The target was an archaeal 4Fe-4S ferredoxin-type domain-containing protein. Its binding site consisted mostly of loops, together with a short helical stretch bearing charged and polar side chains.

Target sequence: MSAGKKKFGLVFHPDKCSGCLDCEKACVKAHPSSVAAGKPRIKVSKNDGGKIKALMCVHCDSCPPSEVCPSALFEFHDEGKYWTLDEHRCFACMACIPRCPFDGVFFEGSFGVETAYSCDLCAGDPACVKACKPGALTLETHREE

The starting design was a 69-residue minibinder: GPVAYHFRMGVRRLKRVLRELREKPGLDDPRIEELLRILDELERIGYSPKTSDVYRDVFKILVEIARQA

Predicted complex (target, then binder):
């Protein structure tokens, strides 16, 4: 275990965000088979004071939602350093939703079929980062030795 | 344990959705009755790695059917 190493994961820089929502559109396009059809896995909004924020999984080293899933559906992929959630095995218990400190686990669906879903980093090649022209979304994917 | 309970509730949820789909006018998919029979069997057997795999397959087919509506 290496102490003091840089964190990895998806990072949002609100001061660089234009509010264009291209990240949301790219995310939806990247997940055509999602149970929550048409719903992005990053949600960008502006508060009453005009401050921009994003709700998203940041791919933490330790994932509190993963600790409460009764089916152990959260899987960490050490190559690429990202989490996935198998939405098709989800029993819809919602225990994971309040456990994410970044509110990055969503619960929605279509046709009366709801499931938990979250960012999967597009298997290490995030479409949202590529779509974000101002560079408000970045991916930190390495650790210094 | 807790996984067995939540599996059973998940199975019951999918059965309820399929019954609602069965009642929709214009949706006439013969797979609905077969999926209901499979889910009845999953509920009887209970949670295991094998039944979890079957649950996932049923769930995917259910979503395909629901999208037709």
């Amino acid at each position: 275990m290496s102490a003091g190493k840089k964190k990895f994961g998806l990072v949002f820089h609100p001061d660089k965000c234009s509010g264009c929502l291209d990240c949301e559109k790219a995310c939806v396009k990247a997940h055509p088979s999602s149970v929550a059809a048409g719903k992005p896995r990053i949600k960008v909004s502006k508060n009453d004071g005009g401050k921009i924020k994003a709700l998203m999984c940041v791919h933490c080293d330790s994932c509190p939602p993963s600790e409460v899933c009764p089916s152990a559906l959260f899987e960490f992929h050490d190559e690429g350093k990202y989490w996935t959630l198998d939405e098709h095995r989800c029993f819809a218990c919602m225990a994971c939703i309040p456990r994410c400190p970044f509110d990055g686990v969503f619960f929605e669906g279509s046709f009366g079929v709801e499931t938990a879903y979250s960012c999967d980093l597009c298997a290490g090649d995030p479409a949202c980062v590529k779509a974000c022209k101002p560079g408000a979304l970045t991916l930190e994917t390495h650790r210094e030795e | 344990g807790p996984v067995a309970y939540h599996f059973r509730m998940g199975v019951r949820r999918l059965k309820r959705v399929l019954r609602e789909l069965r009642e929709k006018p214009g949706l006439d998919d013969p797979r609905i009755e077969e999926l209901l029979r499979i889910l009845d069997e999953l509920e009887r057997i209970g949670y295991s790695p094998k039944t979890s795999d079957v649950y996932r397959d049923v769930f995917k087919i259910l979503v395909e059917i629901a999208r037709q509506a």

All structures and changes in binding described here were computed, not measured.

The binder met the target mainly through its first and third helices. Its His6, Phe7, Tyr47 and Tyr55 surrounded target Phe91, while its Asp53 and Arg56 formed salt bridges with target Arg89 and Asp86, respectively. Each mutant was made from, and compared with, the working design, meaning the best sequence up to that point.

The first mutant, D53T with Y55F, was predicted to weaken binding. Threonine lacked the charge that had paired with target Arg89, and phenylalanine lacked the hydroxyl that had bonded to the backbone of target Cys90. Either loss could have mattered, but the complex could not be modelled reliably. The starting design was retained.

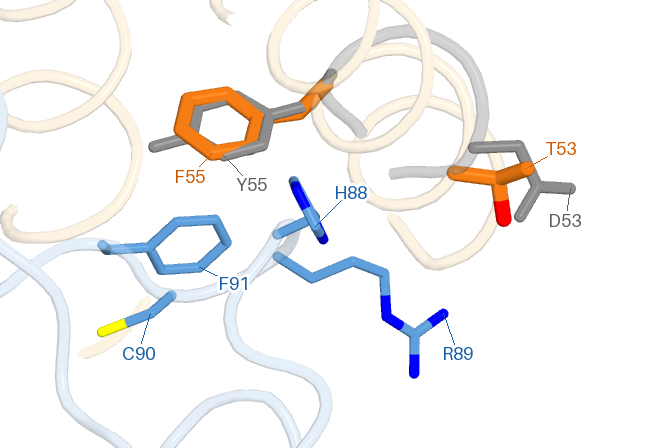
Binder mutations Y55F and D53T near target His88, Arg89, Cys90 and Phe91, with old side chains in gray, new ones in orange and target residues in blue. These views use one predicted model apiece and draw its polar contacts as dashes; some don't hold up in repeat predictions, and the text doesn't count them.

F59H with A66G was predicted to strengthen binding greatly. Binder Phe59 had rested against target Val35, His88 and Val113; the smaller, polar His59 kept the contact with His88 and added a hydrogen bond to it. Binder Gly66 only grazed target Phe111, which alanine had touched, and binder Arg67 left that ring. Meanwhile binder Arg13 bonded to the backbone of target Phe91, and binder Val17 reached target Gly112. Giving His88 a polar partner plausibly helped, although neither mutation was tested alone. Both entered the working design.

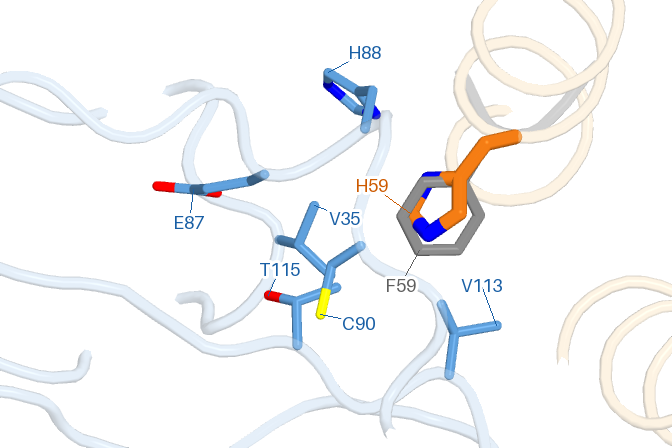
Binder mutation F59H among target Val35, His88 and Val113.

The combination of V17L, S52K and K60Y was predicted to be severely damaging. Binder Val17 had touched target Gly112 and Val113, Ser52 had hydrogen-bonded to target Arg89, and Lys60 had lain against target His88. Lysine at position 52 may have repelled Arg89, or the larger side chains may have crowded the site, but no dependable structure emerged to decide the matter.

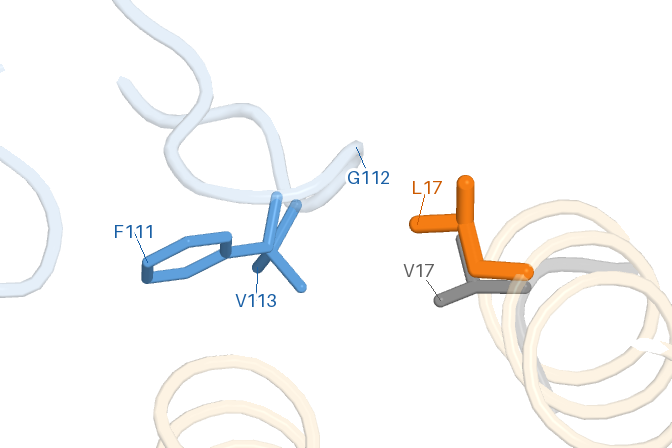
Binder mutation V17L beside target Phe111, Gly112 and Val113.

A mutant carrying V3L and K60E was expected to be a weaker binder. Its Leu3 kept valine's contact with target Pro70 and extended to Ser71, while its Glu60 touched target His88 as lysine had. These contacts did not explain the decline, though a new negative charge may have been unwelcome near the target's acidic Asp86 and Glu87.

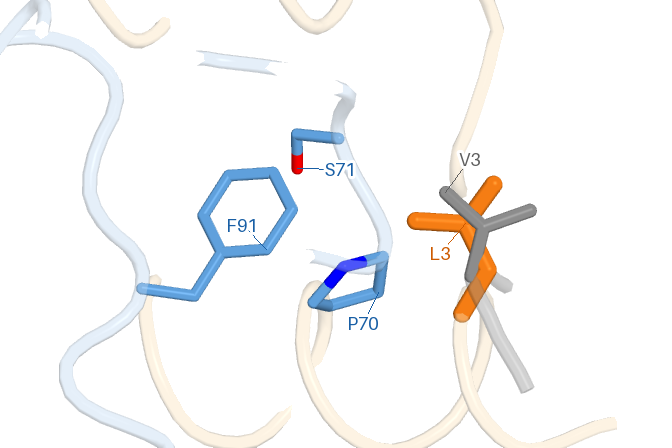
Binder mutation V3L beside target Pro70, Ser71 and Phe91.

V3I with H59K was predicted to weaken binding. Binder Ile3 added a contact with target Ser71. Binder Lys59 gave up the hydrogen bond to target His88, instead bonding to the backbone of Glu87, Cys90 and Glu114 while touching Val35, His88 and Val113. More contacts thus brought no predicted benefit, perhaps because enclosing a charged amine cost more in lost hydration than the new bonds repaid.

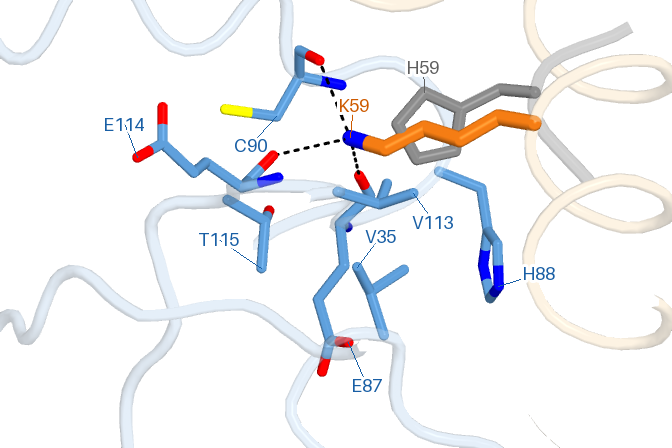
Binder mutation H59K among target Glu87, His88, Cys90 and Glu114.

Together, F7I, V17T and S52A were predicted to weaken binding sharply. They removed an aromatic neighbour of target Phe91, put a hydroxyl where valine had met target Val113, and deleted the serine hydroxyl that had bonded to target Arg89. Each was a plausible cost, but the mutant's placement was too uncertain to separate them.

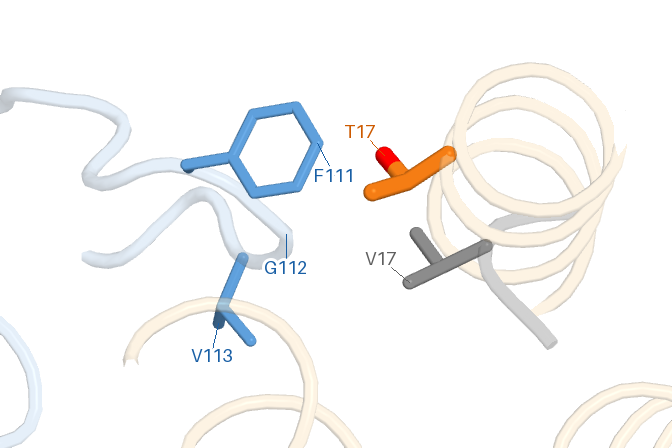
Binder mutation V17T near target Phe111, Gly112 and Val113.

The pair Y55I and K60D was predicted to be highly damaging. Binder Tyr55 had lain against target Arg89, Cys90 and Phe91 and bonded to the Cys90 backbone. Isoleucine offered neither its reach nor its hydroxyl, and aspartate reversed the charge beside target His88. These explanations remained inferences, since no trustworthy complex was obtained.

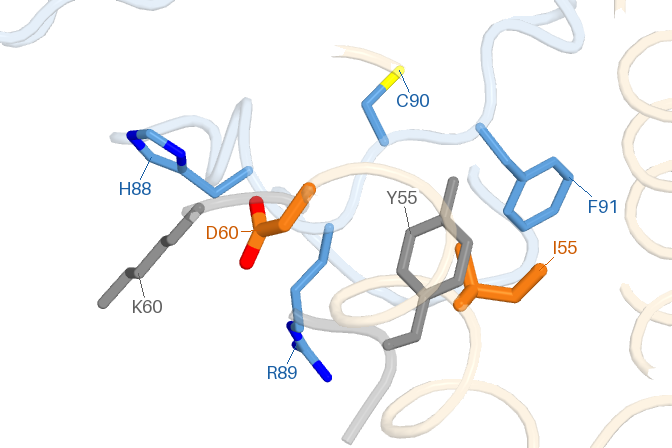
Binder mutations Y55I and K60D with target His88, Arg89, Cys90 and Phe91.

With F7Q, Y55E and G66A, the design was expected to be a far weaker binder. Its bound arrangement was unresolved. Replacing the rings around target Phe91 with polar and charged groups seemed the likeliest cause, although restoring alanine near target Phe111 could also have contributed.

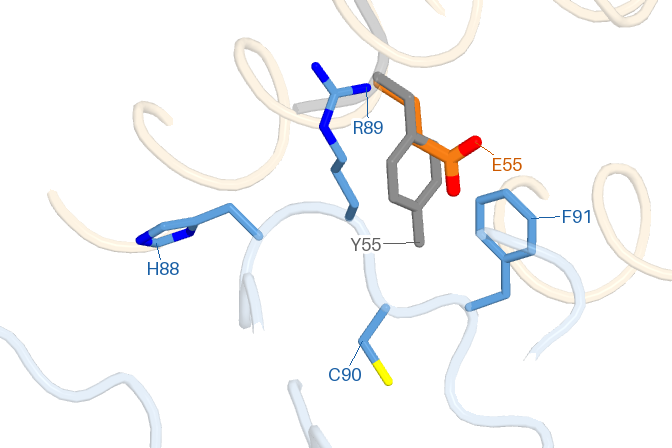
Binder mutation Y55E, laid onto the earlier design's pose, near target Arg89, Cys90 and Phe91.

V3I with K60L was predicted to be damaging. Binder Ile3 again reached target Ser71, Leu60 stayed against target His88, and binder Arg56 regained its salt bridge to target Asp86. Nothing in these contacts accounted for the result. The working design still carried only F59H and A66G.

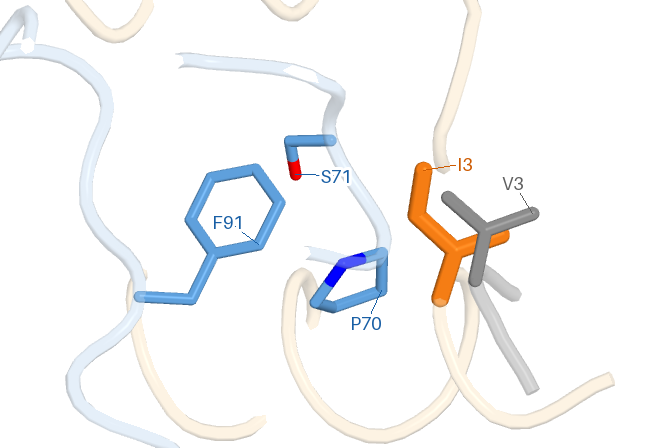
Binder mutation V3I near target Pro70, Ser71 and Phe91.

The combination of L14F, S52Q and Q68L was predicted to be advantageous. Binder Leu14 had made no lasting contact, whereas Phe14 reached the hydrophobic side chain of target Val113. Binder Ser52 had bonded only to target Arg89; the longer Gln52 bonded to Ser71 and the Arg89 backbone and lay against Arg89 and Phe91. Position 68 had no steady contact before or after. Elsewhere, binder Arg13 shifted its hydrogen bond from the backbone of target Phe91 to that of Glu114, and binder His59 bonded to the backbone of target His88. Greater reach at positions 14 and 52 probably helped, though their shares were unknown. All three mutations were carried forward.

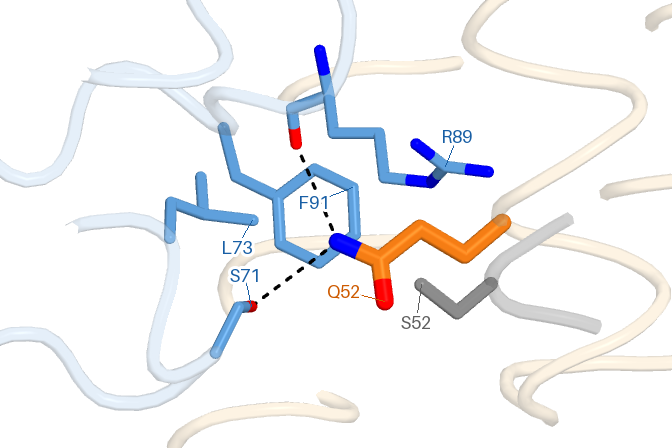
Binder mutation S52Q among target Ser71, Leu73, Arg89 and Phe91.

Against this new working design, R56Q with V63I was predicted to weaken binding. Binder Gln56 hydrogen-bonded to target Asp86 and Arg89, relieving the like-charge encounter with Arg89 but surrendering the salt bridge to Asp86. Binder Ile63 touched target Phe111 as valine had, while neighbouring Leu62 lost that contact. The salt bridge may have been worth more than the repulsion cost, though the altered packing offered another explanation.

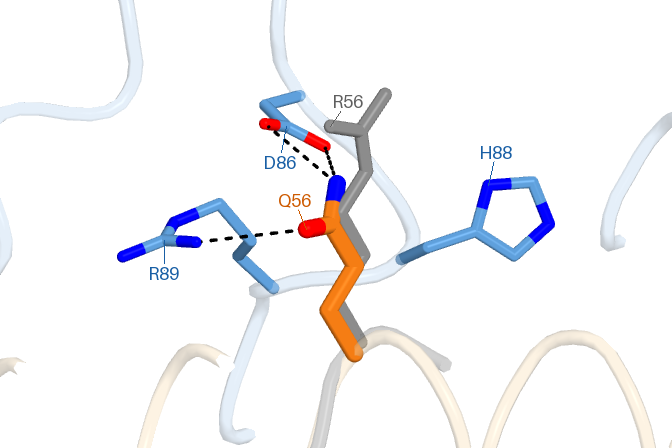
Binder mutation R56Q beside target Asp86, His88 and Arg89.

D53F with R56I was predicted to be severely damaging. Hydrophobic side chains could not maintain the salt bridges to target Arg89 and Asp86, and no convincing bound structure was found. Leaving those charges without partners was a likely cause.

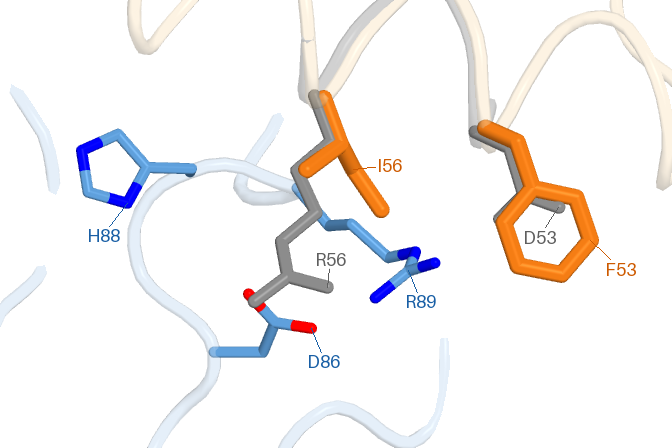
Binder mutations R56I and D53F, laid onto the earlier design's pose, near target Asp86, His88 and Arg89.

V3L with E20K was predicted to be tolerated, leaving binding about unchanged. Binder Leu3 added target Ser71 to its contacts with Pro70 and Phe91, and position 20 had no steady partner with either charge. Binder Leu62 and Val63 lost touch with target Phe111, while His59 gained target Val113. With no net advantage, the mutations were not kept.

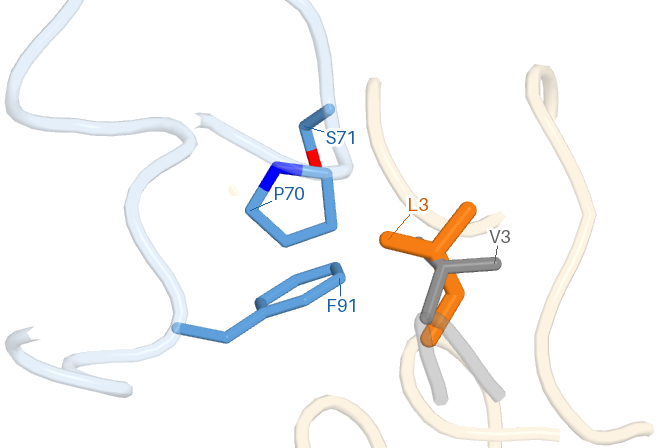
Binder mutation V3L with target Pro70, Ser71 and Phe91.

A mutant bearing H6L, R13G and H59L was expected to be a much weaker binder. Binder His6 had touched target Phe91 and Cys93, while Arg13 and His59 had bonded to the target backbone at Glu114 and His88. The replacements had no side-chain groups for such bonds, and glycine may also have loosened the first helix. The mutant could not be placed with confidence.

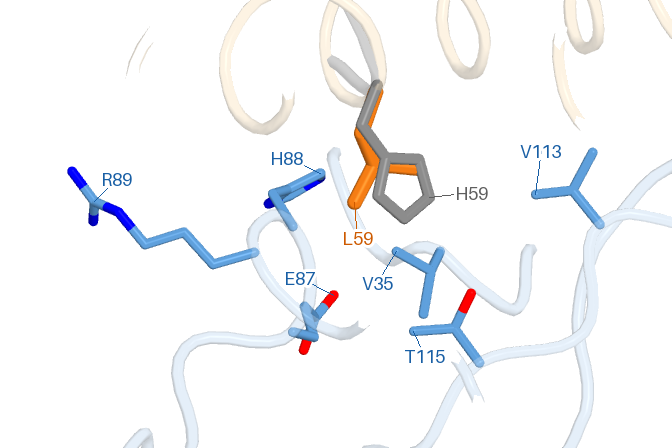
Binder mutation H59L, laid onto the earlier design's pose, among target Val35, His88 and Thr115.

Q52P with H59K was predicted to weaken binding greatly. Proline could not reproduce glutamine's hydrogen bonds to target Ser71 and Arg89, and lysine again displaced the histidine beside target His88. Without a reliable model of the complex, both remained suspects.

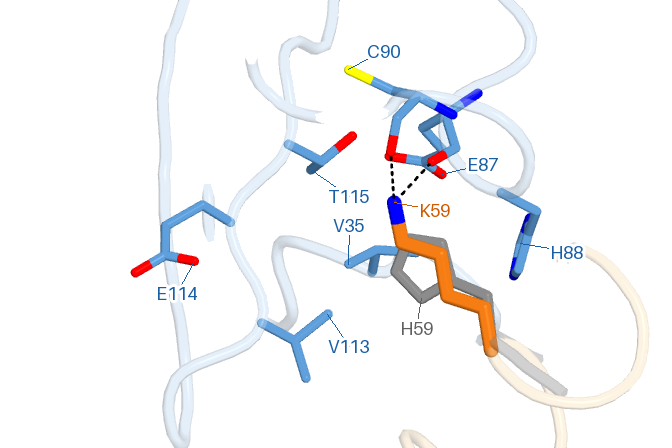
Binder mutation H59K near target Val35, His88, Glu114 and Thr115.

Combining V3P, F14L and H59F was predicted to be highly damaging. Proline replaced the valine beside target Pro70 and Phe91, leucine removed the ring that had reached target Val113, and phenylalanine could not hydrogen-bond to target His88. The new contacts were uncertain, but the result was consistent with the earlier gains that had accompanied binder Phe14 and His59.

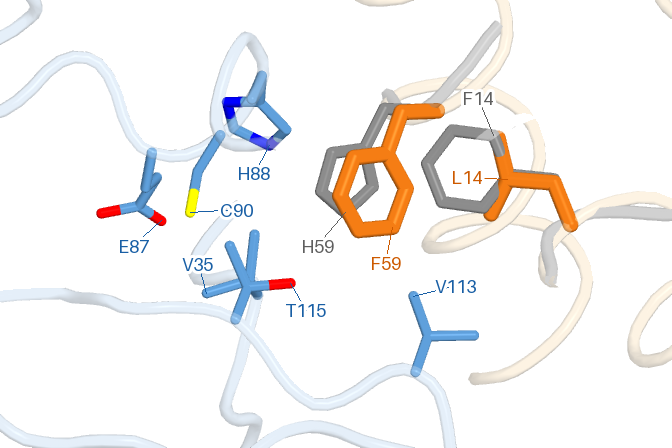
Binder mutations H59F and F14L, laid onto the earlier design's pose, near target Val35, His88 and Val113.

The best design therefore carried L14F, S52Q, F59H, A66G and Q68L. It had a confidently modelled interface and was expected to be a far stronger binder than the starting design.

Final sequence: GPVAYHFRMGVRRFKRVLRELREKPGLDDPRIEELLRILDELERIGYSPKTQDVYRDVHKILVEIGRLA

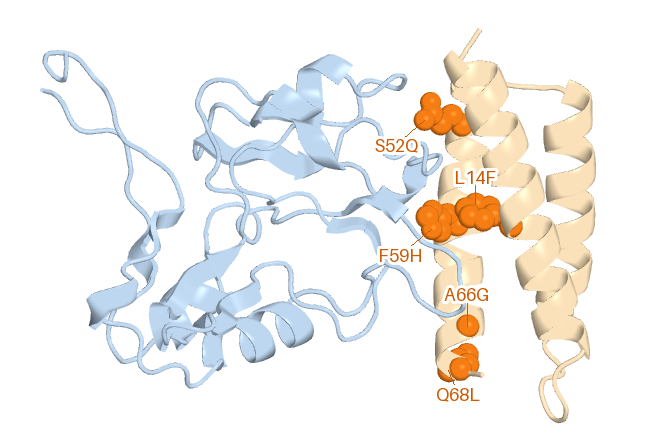
The final complex, with the target in pale blue, the binder in pale orange and side chains differing from the start as orange spheres.

The predictions favored a binder that surrounded target Phe91 with rings at positions 6, 7, 47 and 55, with tyrosine at 55 also bonding to the target backbone. They favored an acid at 53 for target Arg89, arginine at 56 for target Asp86, glutamine at 52 to span target Ser71 and Arg89, and histidine at 59 and lysine at 60 beside target His88. Target Phe111 and Val113 were served by phenylalanine at 14 and aliphatic side chains at 17, 62 and 63, with glycine nearby at 66. Enlarging binder Val3 brought no evident benefit. Although mutations always came in groups, leaving individual roles inferred, the predictions consistently disfavored mutants that removed the salt bridges, stripped rings from around target Phe91, or replaced binder His59 with a hydrophobic residue or lysine.